The target was interleukin 32 from Pteropodinae.

Target sequence: MKPKEVEGLRACMHETVDEYCNQLNNASEDQQIESAQLRAKDRFEDVMLDTVRALYNDQNEESTPLLLEDQQELRRRFRRHTLEMEGPGDQQPGESLYDRVLRFFQRLLQHLQKVWQDVLTWVEEKTARLSSAVKTVWDAVKSFFSSMFSSMHQVFLSPLQV

Starting minibinder sequence: SNPLMARLEMITLIRVVSLMPEDSSPEKVKRVYKKMVKRAKKLIKERGVDPYSQEEMQKFVAEFLEKFEDYLEEVEEEVEAEN

Here is the predicted structure of the unmutated complex.
């Protein structure tokens, strides 16, 4: 697998998280935090979609381009899922900002998994080339979140480590 | 418990995790994180920032994040030199 497009995806995911941090710093109210969360969700979906397109276009110089109809369907499936926001009763008394942010990233990963499953179901009926691109993007996304959770766990949840 | 300090510490953790090479050991990430937090706290004290003022802390954190990569590079060199 060529690392160029995947390296670009990883850079965009890091940039998305960094932008979220800046928005967290500027937030004075819960609505501003919710807006930052929705923006991060949209950005992750956009960079995943863009990377699938780039991988598809780059895998074979002699292959036909993705049909406009398929590009539109791909975009629709990436964007048709709603990130479930916490209801008023979901917050726990005494809950730290760390717990809320960790829970957000957990919910975001679960959301992106739903998006990915929807997209994969459709692309497996299309071509191996498109299915390969989608799987490559998802592997990178899982790796990014797994690394982030592992590092956060080491710093704050270390009691579970040997 | 100071929620503005907790926010700074959490943002610092997220940025360290995001910017460190993916193959960094969890122990190295933890050491770097602790040094970055220490640096932020030192700067807060030196600049006379009121850690209970939302406006002052938001301004400090924005400036800290603007130079974050420079601070991170320095801290990584310190950690590597300790090996």
């Amino acid at each position: 697998m060529k690392p160029k497009e995947v390296e670009g995806l990883r850079a965009c995911m890091h940039e998305t998280v960094d932008e979220y941090c800046n928005q967290l710093n500027n937030a004075s109210e819960d609505q501003q935090i919710e807006s930052a969360q929705l923006r991060a969700k949209d950005r992750f979906e956009d960079v995943m979609l863009d990377t699938v397109r780039a991988l598809y276009n780059d895998q074979n110089e002699e292959s036909t381009p993705l049909l406009l109809e398929d590009q539109q369907e791909l975009r629709r499936r990436f964007r048709r899922h709603t990130l479930e926001m916490e209801g008023p009763g979901d917050q726990q008394p005494g809950e730290s900002l760390y717990d809320r942010v960790l829970r957000f990233f957990q919910r975001l990963l679960q959301h992106l998994q739903k998006v990915w499953q929807d997209v994969l179901t459709w692309v497996e009926e299309k071509t191996a080339r498109l299915s390969s691109a989608v799987k490559t993007v998802w592997d990178a996304v899982k790796s990014f979140f797994s690394s982030m959770f592992s590092s956060m766990h080491q710093v704050f949840l270390s009691p579970l480590q040997v | 418990s100071n929620p503005l300090m907790a926010r700074l510490e959490m943002i610092t953790l997220i940025r360290v995790v995001s910017l460190m090479p993916e193959d960094s050991s969890p122990e190295k990430v933890k050491r770097v994180y602790k040094k970055m937090v220490k640096r932020a706290k030192k700067l807060i004290k030196e600049r006379g920032v009121d850690p209970y003022s939302q406006e002052e802390m938001q301004k400090f954190v924005a400036e800290f994040l603007e130079k974050f990569e420079d601070y991170l590079e320095e801290v990584e060199e310190e950690v590597e030199a300790e090996n």

All structures and effects described here came from computational prediction, and none was confirmed by experiment.

The binder substitution A62I lowered predicted affinity. A62, in helix 3, had only grazed target N25, and the isoleucine grazed both N25 and N26. A larger hydrophobic group beside these polar residues apparently offered no useful packing, and the starting sequence remained the working design.

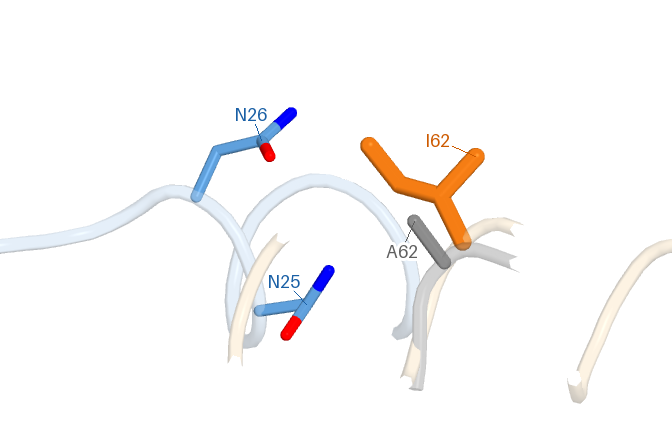
A62I beside target N25 and N26, with the old side chain in gray, the new one in orange and target residues in blue. Throughout, dashed lines are the polar contacts of just the one model drawn; the text goes by what most predictions agree on, which may be fewer bonds.

Q58D was predicted to diminish binding sharply. Q58, also in helix 3, had hydrogen-bonded to target N25 through its own backbone and to the N25 backbone through its side chain. The mutant gave no reliable model of the complex. Aspartate is shorter, charged and unable to donate a side-chain hydrogen bond, so it probably could not reproduce this pairing.

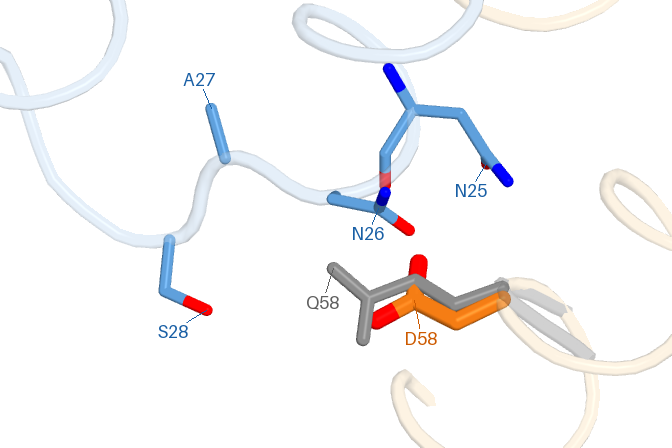
Q58D laid onto the earlier design's pose, with target N25, N26, A27 and S28.

Predicted affinity was far lower for L13F+Y33V+V61F+A62E. L13 in helix 1 and Y33 in helix 2 had shared a hydrophobic patch on the target, both contacting V155 and F156, with L13 also reaching M152. V61 had rested against target N25, which A62 only brushed. The mutant could not be placed on the target with confidence, and no single substitution could be blamed.

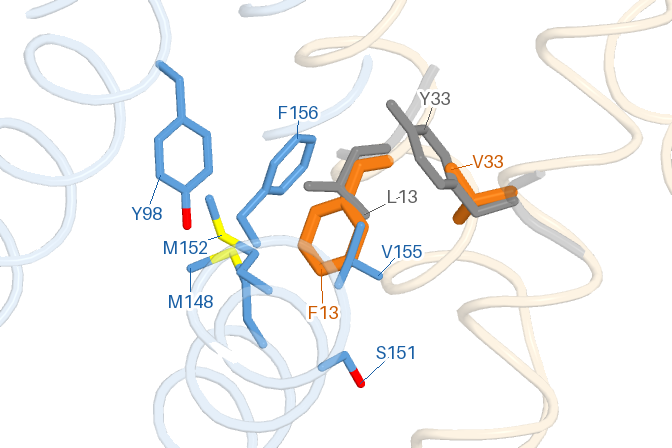
L13F and Y33V laid onto the earlier design's pose, with target Y98, M148, S151, M152, V155 and F156.

R15K was predicted to boost binding and was adopted into the working design. Arginine and lysine at this helix 1 position both formed a salt bridge with target D18 and lay against D18 and C21. The positive charge suited its acidic partner in either case, and the contacts did not explain the preference for lysine.

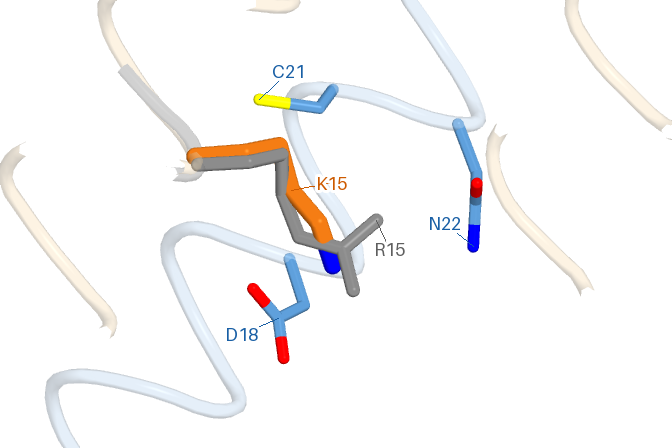
R15K with target D18, C21 and N22.

With I14R, predicted affinity fell steeply. I14, in helix 1, had been seated against target C21, V101 and F105, and the mutant yielded no dependable binding mode. Burying a long, charged side chain among these nonpolar residues would probably be costly, as it would give up water without gaining a counter-charge.

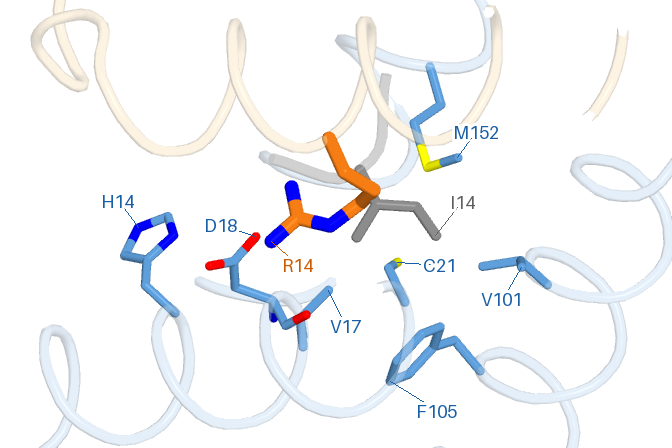
I14R with target H14, V17, D18, C21, V101, F105 and M152.

V17A raised predicted affinity and was carried forward. The valine in helix 1 had contacted target M148 and S151, whereas the alanine contacted M152. Elsewhere, binder L13 gained packing against target Y98, and binder Y33 gained a hydrogen bond to it. The smaller side chain may have let the binder settle more snugly against the target.

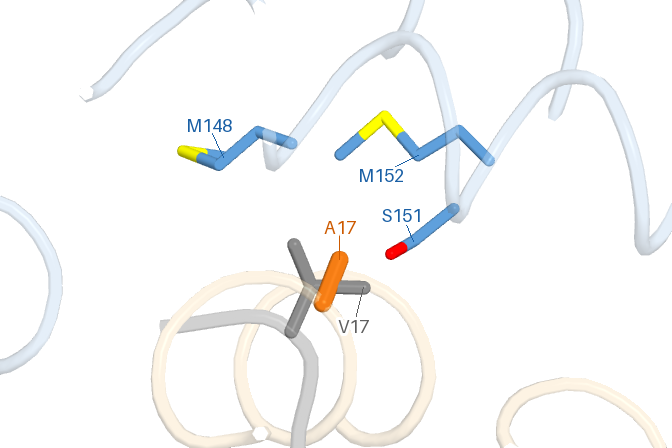
V17A with target M148, S151 and M152.

The mutant M10I+S18T+L19M+K34I had higher predicted affinity and became the working design. In helix 1, I10 kept the methionine's contacts with target L97 and V101 and added Y98. T18 retained the backbone hydrogen bond to target H14 but traded the serine's side-chain bond to it for packing against F144 and M148. M19 just reached target H14, and I34 in helix 2 met target L160, where neither L19 nor K34 had made a persistent contact.

Binder R7 also gained packing against target L24, N25 and L97, while the binder lost contacts from E9 to target Y98, L13 to F156 and A17 to M152. Broader nonpolar coverage plausibly outweighed these losses, although the contribution of each substitution was not isolated.

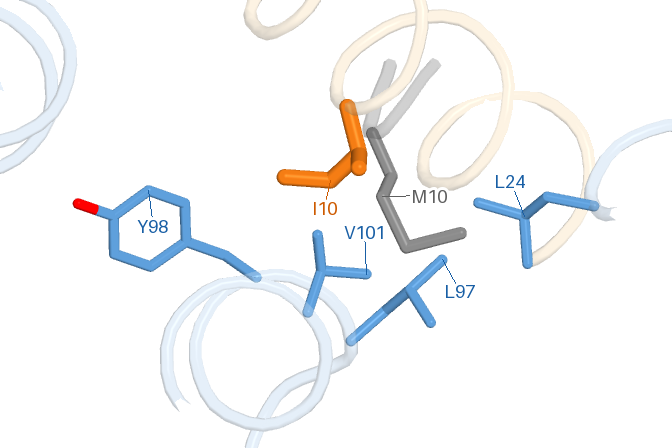
M10I with target L24, L97, Y98 and V101.

E22D+I34V+Q58G+L65I was predicted to diminish binding. In the loop after helix 1, D22 kept the salt bridge with target R10 but lost the glutamate's packing against it. G58 kept only the hydrogen bond made by its own backbone to target N25, and binder Q54 lost its bond to target S28. V34 still contacted target L160, and I65 in helix 3 met C21, where the leucine had skimmed N22. The shorter side chains at 22 and 58 may have cost more than this new contact returned.

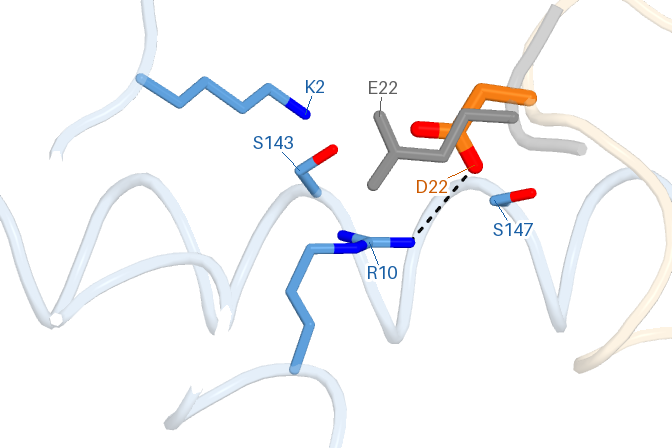
E22D with target K2, R10, S143 and S147.

Predicted affinity was much lower for R7T+I11L+E22N+L65M. R7, in helix 1, had hydrogen-bonded to the backbone of target L24, N25 and A27, whereas the short threonine scarcely reached N25 and L97. N22 exchanged the salt bridge with target R10 for a hydrogen bond to S147. L11 added target L24 to the isoleucine's contacts with C21 and N25, and M65 made no lasting contact. Binder K15 and Q54 also lost their contacts with target C21 and S28, respectively. The loss of polar anchors at both ends of helix 1 was a likely, though unisolated, cause.

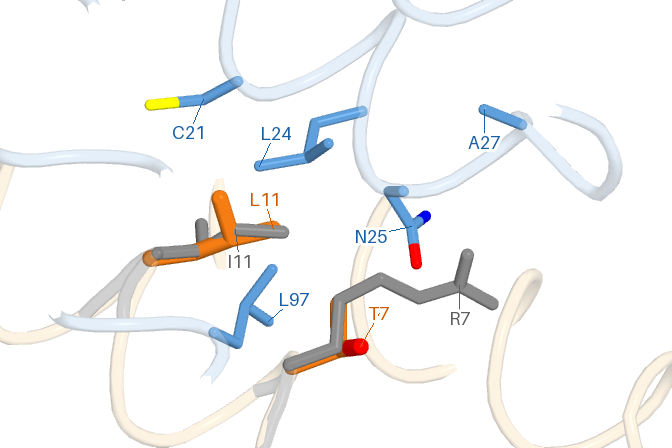
R7T and I11L with target C21, L24, N25, A27 and L97.

A17D markedly reduced predicted affinity. In the working design, the alanine lay against target M148, while the aspartate contacted and hydrogen-bonded to S151 instead. Binder E22 gained a salt bridge with target K2, but binder I14 lost its packing against V101 and T18 its packing against M148. Together with V17A, this suggested that position 17 favored a small, uncharged side chain, and that new polar bonds did not repay disrupted hydrophobic packing.

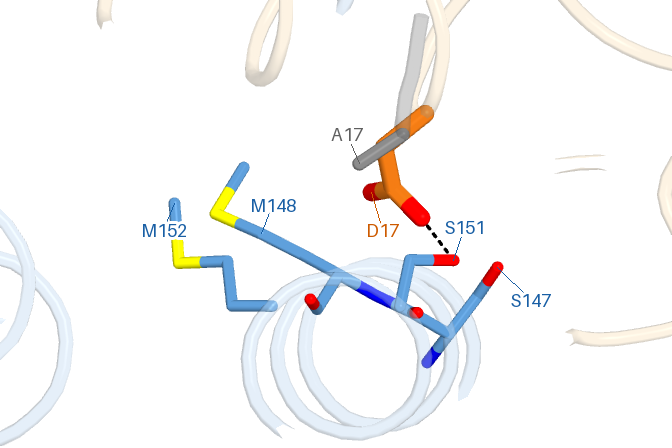
A17D with target S147, M148, S151 and M152.

Y33I gave lower predicted affinity. Both side chains contacted target V155 and L160, so the contacts did not account for the difference. The broad aromatic ring may have covered this hydrophobic patch more fully than isoleucine could.

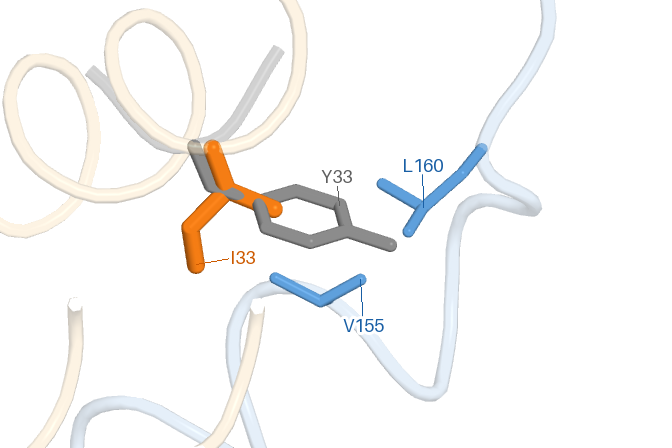
Y33I with target V155 and L160.

I14L left predicted affinity essentially unchanged, and the working design kept isoleucine. Leucine preserved the contacts with target C21, V101 and F105 and added Y20 and M152. Binder T18 also gained packing against target V17, and binder E22 a salt bridge with K2. The pocket seemed to accept either aliphatic side chain of this size, and the additional contacts brought no evident benefit.

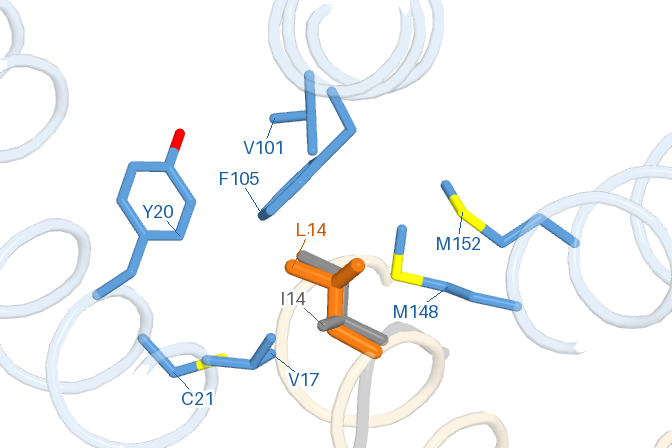
I14L with target V17, Y20, C21, V101, F105, M148 and M152.

R7T+I10L+V29S+Q58N was predicted to weaken binding greatly. T7 again lacked the arginine's hydrogen bonds to the target backbone, and S29 in helix 2 only brushed target S151, against which the valine had packed. N58 still contacted target N25 and bonded to it through its own backbone, but the side-chain bond was gone, as was that from binder Q54 to target S28. L10 kept the isoleucine's partners, target L97, Y98 and V101. The pattern pointed to lost hydrogen bonding around target N25, without separating the substitutions.

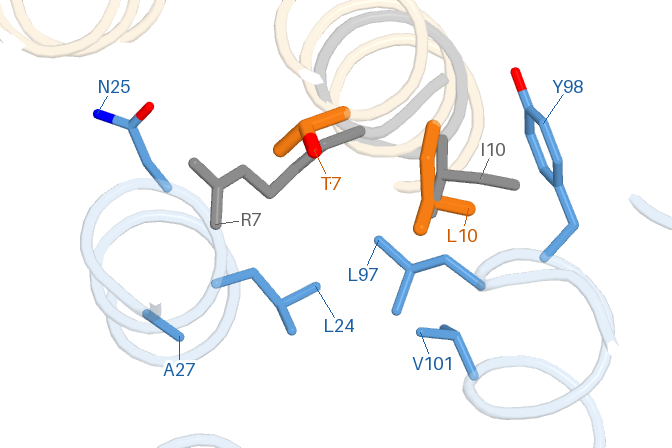
R7T and I10L with target L24, N25, A27, L97, Y98 and V101.

For K15D, predicted affinity was lower. The lysine's salt bridge with target D18 and its packing against C21 disappeared, and the binder adopted a different pose, in which D15 formed a salt bridge with target R10 and a hydrogen bond to H14. Repulsion from target D18 may have driven the shift, consistent with a need for positive charge here.

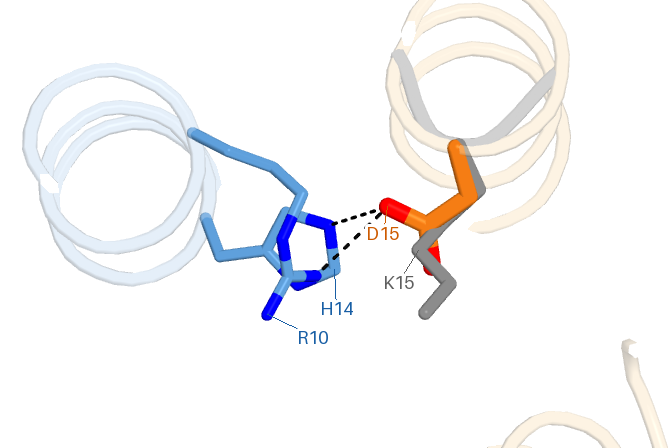
K15D with target R10 and H14, the old binder laid onto the new pose.

A large drop in predicted affinity followed I10M+K15R+A17I+M19L. M10 kept target V101 but lost L97 and Y98, R15 preserved the salt bridge with D18, and L19 no longer reached H14. The bulkier I17 contacted target S151 and M152 as well as M148, yet binder R7 lost packing against L24 and N25, and I14 against F105. Extra bulk at 17 may have pried helix 1 from the target, although the other substitutions were reversions that could also have contributed, K15R in particular undoing an individually favorable change.

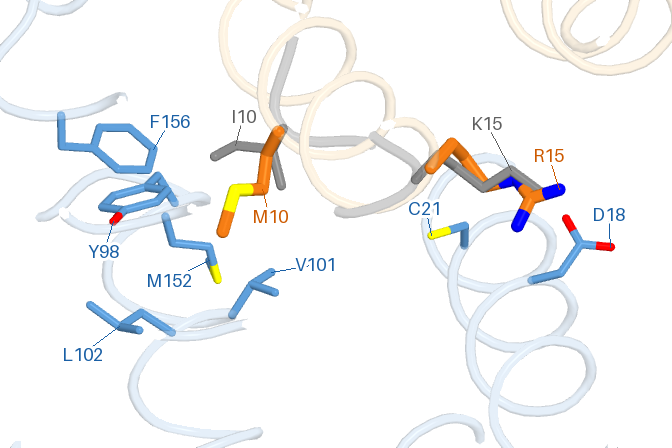
I10M and K15R with target D18, C21, Y98, V101, L102, M152 and F156.

I14F was predicted to diminish binding substantially. The phenylalanine retained target V101 and F105 and reached M148 and M152, but lost C21, while binder E22 gained a salt bridge with target K2. Since leucine had been tolerated and arginine had not, the pocket appeared to select for size and shape as well as hydrophobicity, with the rigid ring fitting poorly.

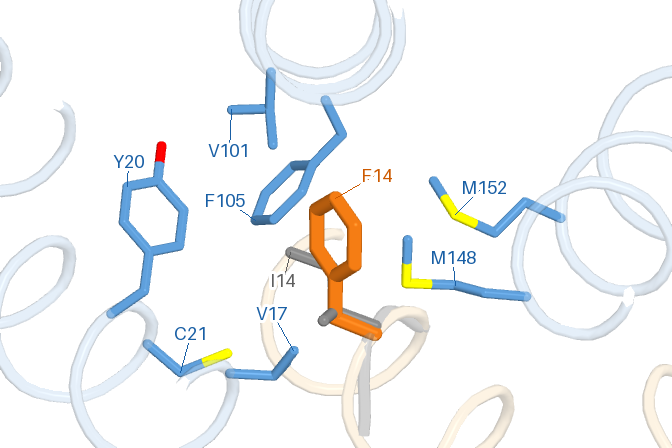
I14F with target V17, Y20, C21, V101, F105, M148 and M152.

L13Q+E22Q+Y33A+K41L had far lower predicted affinity. Q13 kept target V155 but lost Y98 and M152, and A33 lost L160 and hardly reached V155. Q22 replaced the salt bridge with target R10 by a hydrogen bond to S143. Position 41 in helix 2 stayed marginal, grazing target L160 in place of V162, and binder I14 lost target F105. Stripping the hydrophobic patch and neutralizing position 22 could both have contributed.

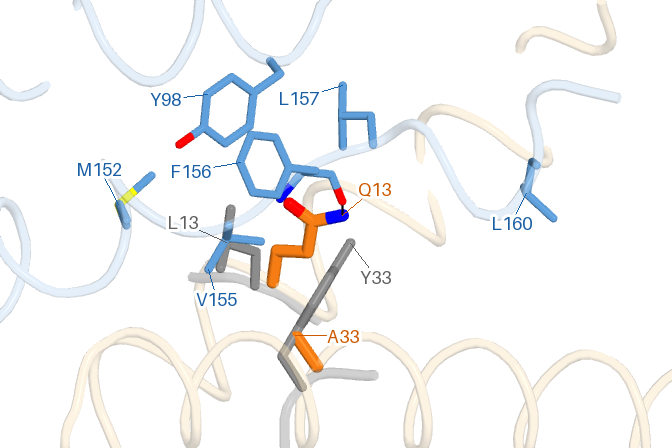
L13Q and Y33A with target Y98, M152, V155, F156, L157 and L160.

The best design overall carried M10I+R15K+V17A+S18T+L19M+K34I. Its interface was modelled with confidence, and its predicted affinity was far higher than that of the starting design.

Final minibinder sequence: SNPLMARLEIITLIKVATMMPEDSSPEKVKRVYIKMVKRAKKLIKERGVDPYSQEEMQKFVAEFLEKFEDYLEEVEEEVEAEN

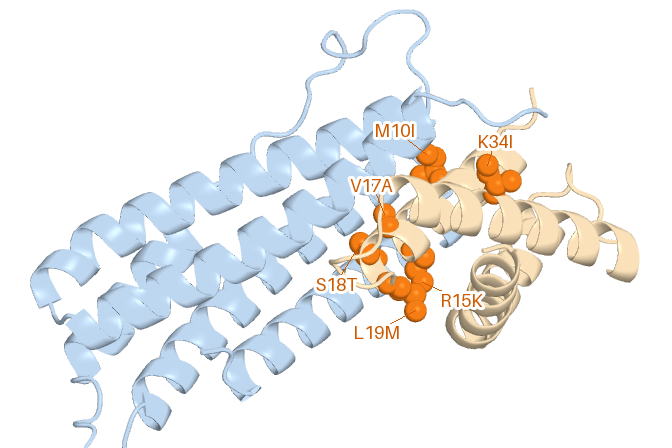
The whole final complex, with the target in pale blue, the binder in pale orange and side chains that differ from the start as orange spheres.

Overall, the predictions favored a hydrophobic face on binder helix 1, flanked by polar anchors. Single substitutions supported isoleucine or leucine at 14 against target C21, V101 and F105, alanine at 17 beside M148, lysine at 15 opposite D18, tyrosine at 33 over V155 and L160, and glutamine at 58 bonded to N25. Combined substitutions gave less direct support to binder R7 at the target backbone around N25, E22 opposite target R10, and nonpolar packing by binder I10, L13, T18 and I34. The predictions disfavored arginine or phenylalanine at 14, aspartate at 15, 17 or 58, isoleucine at 33 or 62 and, more tentatively, bulk at 17 and shortening or neutralizing the anchors at 7 and 22.